# Nanobody substitutions at the surface of small archaeal modifier protein 1

The nanobody covered a surface of small archaeal modifier protein 1 made up of several β-strands, part of a helix and adjoining loops, including the C-terminal tail. This surface presented aromatic and aliphatic side chains alongside charged ones.

Target sequence: MNWKLFADLAELAGDKHVSVDVEDGATVEDALEALLADRPALEDRVLEDGELRSQINILRNGTNVLTQEEGLETDLEAGDELALFPPVSGG

Starting nanobody sequence: QWQLVESGGGLVQAGGSLRLSCTASGFLVSEVSMGWYRQTAGNEREWVAFILSNGAIVYADSVKGRFTISRDNAKNTVYLQMNSLKPEDTAVYYCAAEDDGKVPPSWGQGTPVTVSS

Here is the predicted structure of the unmutated complex.
């Protein structure tokens, strides 16, 4: 599973693209947990008190999973591409 | 070498509109993810909107419903239509090309926008 990181997330991670391993039947949440385990520096930008920050945007193949699919419970398929956008300050 | 030139900034009253333009040279805007950032004095730049190479669009929550990003591939130009402007939108606006794998991304010179109350 491949994450593309936007804005300051790429700087925090040291890479624009991060590959993570997930099992068959994995969800977006599983892929996100794997990303944060691989790159812990991202955690404070993505989570607040263990919960996804409300201004986070996650795209699966260009579709926003939080507004157009099943959110973190969205099922992943082989070949999916994920994109992660951080919250903006003051917003 | 990749170059980006922003234009269209200025002074506008709250509730007004501006359209920013970003013309690229050295690459095709259709082949990369393009974005707009803004920066107020004393603060870090924050992202505002992106249009990905596959055409997917994302906005920061503070501008959703008011700003529209678009792309004109024939002119190699990306636009940010800013409507219902608020004083809080006052900033220098920067165009960025994101998809080259580099950190930080390539930036334009910036175009200042001032929204008066």
């Amino acid at each position: 599973m491949n994450w593309k990181l936007f804005a300051d997330l790429a700087e925090l991670a040291g890479d624009k693209h991060v590959s993570v391993d997930v099992e068959d039947g994995a969800t977006v949440e599983d892929a996100l947990e794997a990303l944060l385990a691989d790159r812990p520096a991202l955690e404070d930008r993505v989570l607040e008190d263990g919960e996804l920050r409300s201004q986070i945007n996650i795209l699966r193949n260009g579709t926003n999973v939080l507004t157009q699919e099943e959110g973190l419970e969205t099922d992943l398929e082989a070949g999916d591409e994920l994109a992660l956008f951080p919250p903006v300050s003051g917003g | 070498q990749w170059q980006l030139v922003e234009s269209g900034g200025g002074l506008v009253q709250a509730g007004g509109s501006l359209r920013l333009s970003c013309t690229a040279s050295g690459f095709l805007v259709s082949e990369v993810s393009m974005g707009w950032y803004r920066q107020t004095a004393g603060n870090e730049r924050e992202w505002v909107a992106f249009i990905l190479s596959n055409g997917a669009i994302v906005y920061a929550d503070s501008v959703k419903g008011r700003f529209t990003i678009s792309r004109d591939n024939a002119k190699n130009t990306v636009y940010l239509q800013m409507n219902s402007l608020k004083p809080e939108d006052t900033a220098v606006y920067y165009c960025a090309a994101e998809d080259d794998g580099k950190v930080p991304p390539s930036w334009g010179q910036g175009t200042p926008v001032t929204v008066s109350s």

All structures and binding outcomes described here were predicted by computation, and none was measured. Residues were numbered sequentially along each chain, without an antibody numbering scheme. Each variant carried one substitution and was compared with its parent, the best design up to that point.

In the starting model, the binder's CDR2 and nearby framework lay over target Phe6, Phe85 and Val88. CDR1 reached target Lys4 and Phe6, while CDR3 extended to target Lys4, Lys16 and the helix.

## CDR3 at the target lysines and CDR2 on the sheet

When G101V was introduced into CDR3, predicted binding was essentially unchanged. Glycine and valine both only grazed target Lys16, so the larger side chain added no real packing. Binder Asp100 gained a backbone hydrogen bond to target His17, while binder Glu98 lost one to target Lys16. The substitution was not retained.

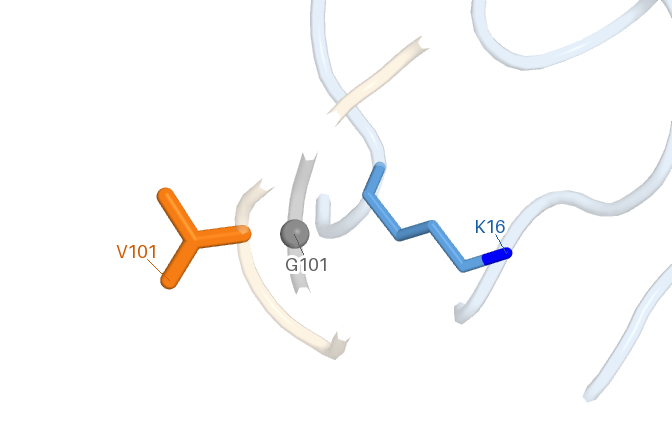
G101V is shown beside target Lys16, with the old side chain in gray, the new one in orange and the target residue in blue. The close-ups each come from a single predicted structure, whose polar contacts are dashed; the description keeps to bonds found in a majority of the models.

D99N, also in CDR3, appeared to impair modelled binding. Binder Asp99 had formed a salt bridge with target Lys4, and the variant could not be placed reliably on the target. Asparagine is similar to aspartate in size but neutral, which suggested that the negative charge mattered here.

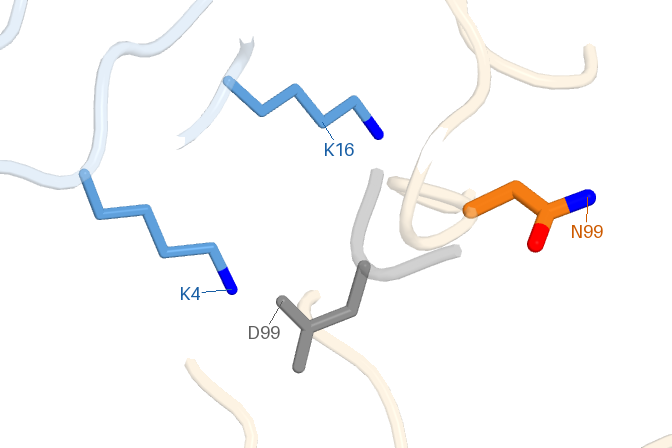
D99N is shown with target Lys4 and Lys16.

The predicted outcome of V58F, in CDR2, was a loss of binding. Binder Val58 had rested against target Asn57 and Phe85, whereas the phenylalanine variant had no well-defined binding mode. An aromatic ring may have been too large for a space that suited a short, branched side chain.

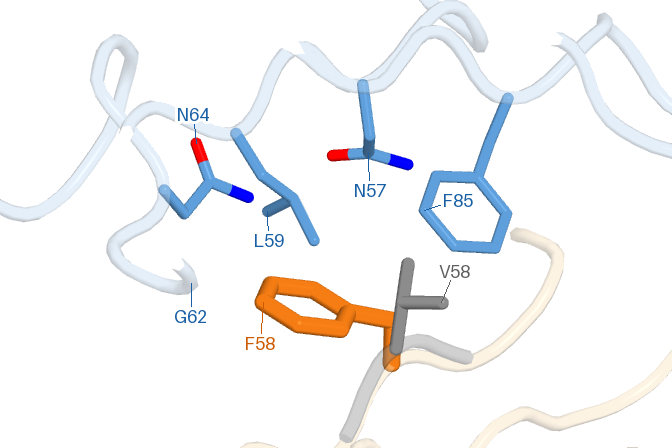
V58F is shown with target Asn57, Leu59, Gly62, Asn64 and Phe85.

When E98H was introduced into CDR3, the predicted complex was weaker. Binder Glu98 had lain against target Phe6 and held target Lys16 through a salt bridge and a backbone hydrogen bond. The variant's placement was uncertain, but histidine lacks a negative charge and presumably could not replace the ion pair.

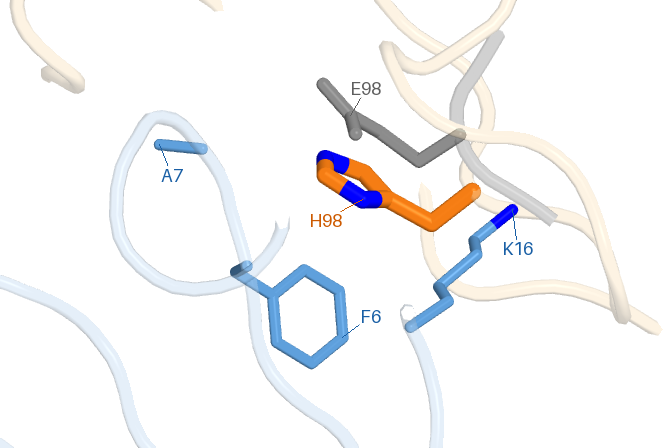
E98H is shown with target Phe6, Ala7 and Lys16.

D99Y appeared to weaken binding in the prediction. It removed the carboxylate that had paired with target Lys4, and no dependable arrangement of the complex emerged. Both a small and a large neutral residue had now fared worse than aspartate, pointing to charge more than size. The starting design remained the parent.

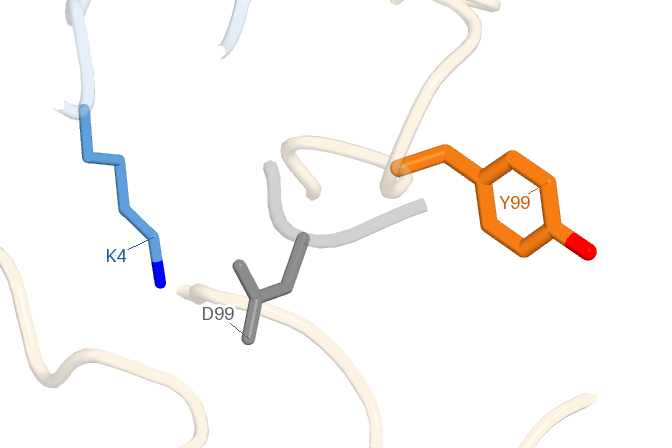
D99Y is shown with target Lys4.

## CDR3 at the helix and the CDR2 turn

The outcome of V103I, in CDR3, was a gain in predicted binding. Binder Val103 had contacted Ala10 and Glu11 on the target helix. Isoleucine preserved those contacts and also reached target Gly14, Asp15 and Lys16 in the following loop. Its extra carbon probably filled available space while keeping the branched shape. V103I was carried forward.

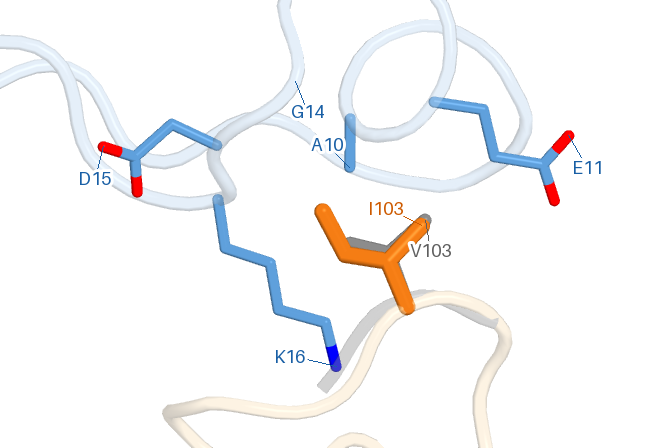
V103I is shown with target Ala10, Glu11, Gly14, Asp15 and Lys16.

When A56G was introduced into CDR2, the modelled complex was much tighter. Binder Ala56 had sat against target Gly62, whereas glycine only brushed target Leu59 and Gly62, so added contact did not explain the gain. Removing the methyl group may have relieved crowding or allowed a backbone conformation unfavorable for alanine. This variant became the parent.

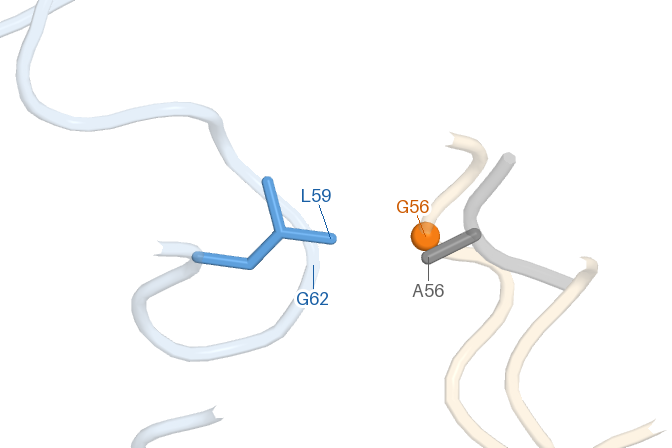
A56G is shown with target Leu59 and Gly62.

## The Lys16 region and the aromatic patch of the target

K102D, in CDR3, appeared to impair predicted binding. Binder Lys102 had made a backbone hydrogen bond to target Lys16, but aspartate made no persistent contact. Binder Glu98 lost its packing against target Phe6 and its backbone bond to target Lys16, and a salt bridge from binder Asp100 to that lysine also disappeared. Binder Val58 gained contact with target Leu59, which apparently did not offset the disturbance along CDR3.

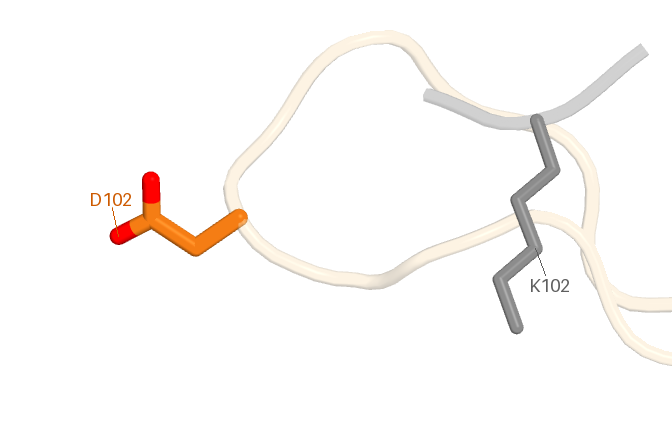
K102D is shown with the parent superimposed on the variant's pose.

The computed outcome of L52N, in CDR2, was a large loss of binding. Binder Leu52 had nestled against target Phe6, Leu59 and Phe85, and the variant could not be positioned with confidence. A polar amide was probably a poor match for this hydrophobic patch, where it would shed water without finding hydrogen-bond partners.

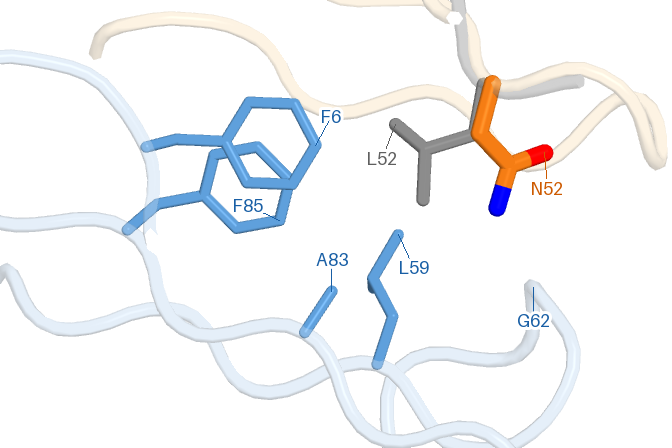
L52N is shown superimposed on the parent's pose, with target Phe6, Leu59, Gly62, Ala83 and Phe85.

When A97T was introduced at the base of CDR3, the predicted complex was weaker. Alanine had made only marginal contact with target Lys16, and threonine had no consistent partner on the target. That lysine lost its backbone hydrogen bonds with binder Glu98 and Lys102 and its salt bridge with binder Asp100. The branched side chain may have acted indirectly by shifting the loop.

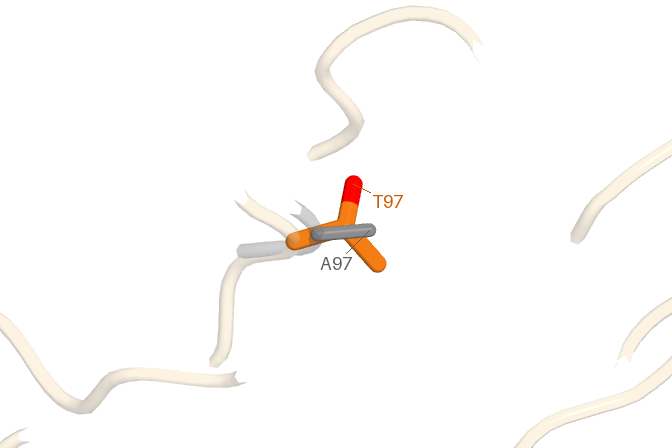
The A97T substitution is shown in close-up.

P105Q, in CDR3, appeared to impair modelled binding severely. Proline had only skimmed target Lys16, and glutamine made no lasting contact. Binder Glu98 lost its backbone bond to target Lys16, binder Asp100 switched its salt bridge from target Lys16 to Lys4, and binder Ile103 left target Ala10. New contacts of binder Val58 with target Leu59 and binder Asp61 with target Gln55 did not compensate. The rigid proline plausibly supported the shape of the loop.

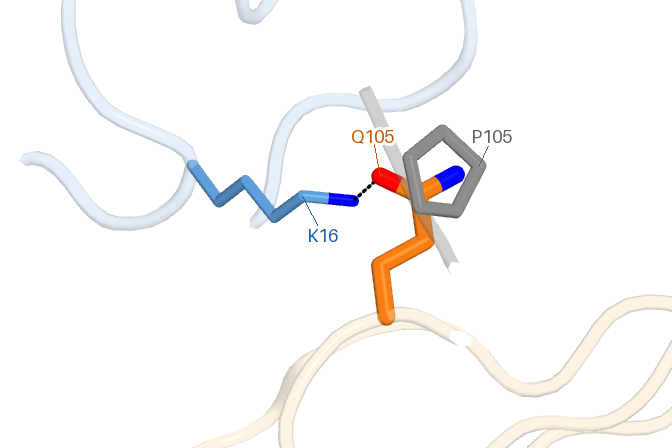
P105Q is shown with target Lys16.

## CDR3 beside target Glu11

The predicted outcome of I103W was a loss of binding. Isoleucine had spanned the target helix and the following loop. Tryptophan instead lay against target Ala7, Asp8 and Glu11 and hydrogen-bonded to Glu11, while target Lys16 lost polar contacts with binder Glu98, Asp100 and Lys102. The site thus seemed to accept the small step from valine to isoleucine better than a bulky indole. The parent still carried only V103I and A56G.

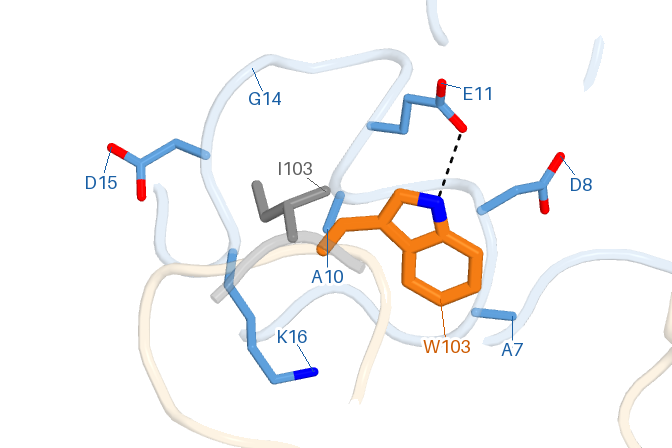
I103W is shown with target Ala7, Asp8, Ala10, Glu11, Gly14, Asp15 and Lys16.

When P104E was introduced, the computed complex was tighter. Proline had lightly touched target Glu11, and glutamate put a like charge near it, so the local contact did not explain the gain. Elsewhere, binder Asp100 exchanged its salt bridge with target Lys16 for one with Lys4 and gained a hydrogen bond to target His17. Binder Asp99 replaced Glu98 in backbone bonding to target Lys16, and binder Ile103 lost contact with target Gly14. Removing the proline may have let the loop settle more favorably. P104E was carried forward.

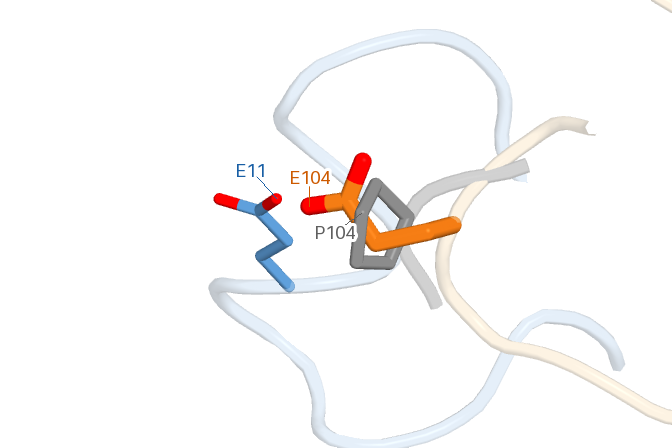
P104E is shown with target Glu11.

K102E appeared to have no real effect on predicted binding and was not retained. Glutamate kept the backbone hydrogen bond to target Lys16, and binder Ile103 regained contact with target Gly14. A positive charge therefore seemed dispensable here. The contrast with K102D could have reflected either the longer side chain or the different parent.

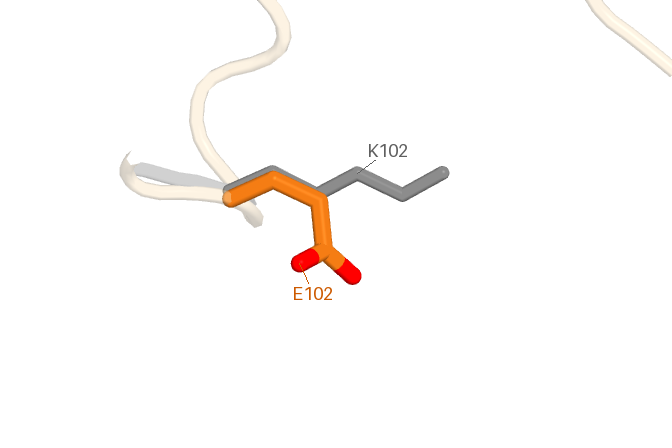
The K102E substitution is shown in close-up.

## CDR2 and CDR1 on the target strands

The outcome of V58Y was a large loss of predicted binding. Valine had again lain against target Asn57 and Phe85, and the tyrosine variant gave no trustworthy model of the complex. Together with V58F, this suggested that the position had little room for an aromatic ring. Valine was kept.

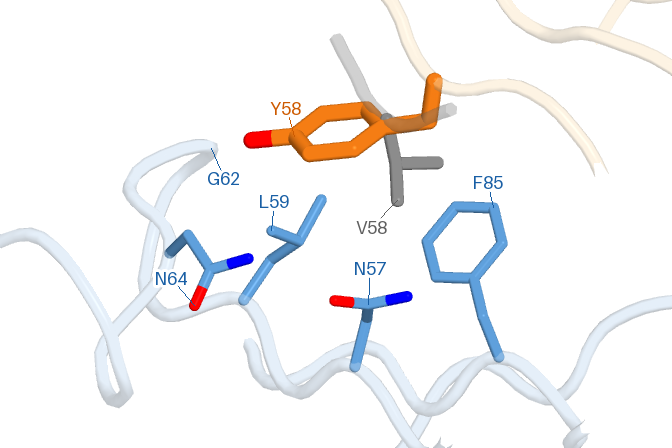
V58Y is shown with target Asn57, Leu59, Gly62, Asn64 and Phe85.

When S33D was introduced into CDR1, the predicted complex was tighter. In the parent, binder Ser33 had contacted only target Phe6. Aspartate maintained that contact and added a salt bridge to target Lys4, which probably accounted for the gain. Binder Asp99 and Lys102 lost their backbone bonds to target Lys16, and binder Ile103 traded target Asp15 for Gly14. S33D was retained.

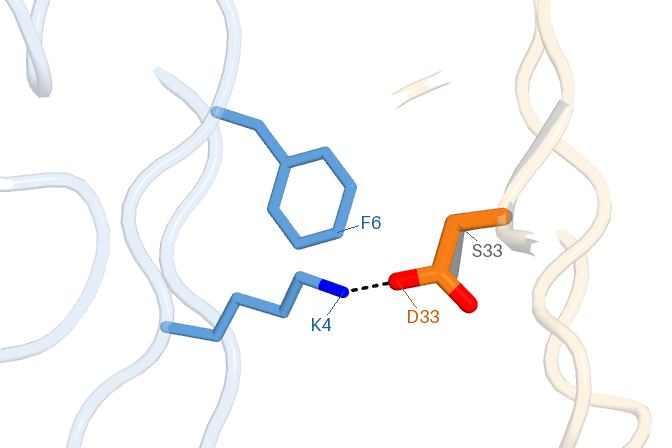
S33D is shown with target Lys4 and Phe6.

## The complete interface

The best design combined S33D, A56G, V103I and P104E. Its interface was modelled with confidence, and its predicted binding was far better than that of the starting design.

Final nanobody sequence: QWQLVESGGGLVQAGGSLRLSCTASGFLVSEVDMGWYRQTAGNEREWVAFILSNGGIVYADSVKGRFTISRDNAKNTVYLQMNSLKPEDTAVYYCAAEDDGKIEPSWGQGTPVTVSS

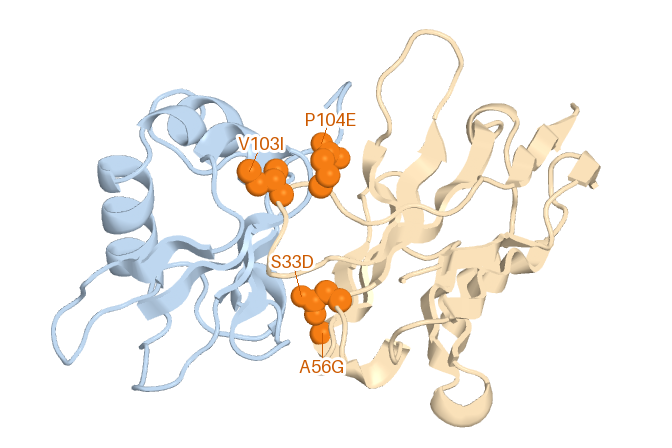
The final complex is shown with the target in pale blue, the binder in pale orange and the side chains that differ from the start as orange spheres.

The predictions favored a hydrophobic center over target Phe6 and Phe85, with leucine at binder position 52, a compact valine at 58 and glycine nearby at 56. Binder Trp47 and Phe50 completed this center, and binder Glu46 and Ala60 met the target tail, although none of these four was varied. Near target Lys4 and Lys16, acidic side chains were favored at binder positions 33, 98 and 99, with binder Asp100 pairing with Lys4 in place of Asp99 in the final model. At the target helix, the preference was for a medium-sized aliphatic residue at binder position 103 and, for less clear reasons, glutamate over proline at 104.

On the binder, the predictions argued against aromatic rings at 58 and 103, a polar amide at 52 and loss of the acid at 98 or 99. They also disfavored Thr97, Asp102 and Gln105, which probably disturbed the way CDR3 presented its other residues to the target.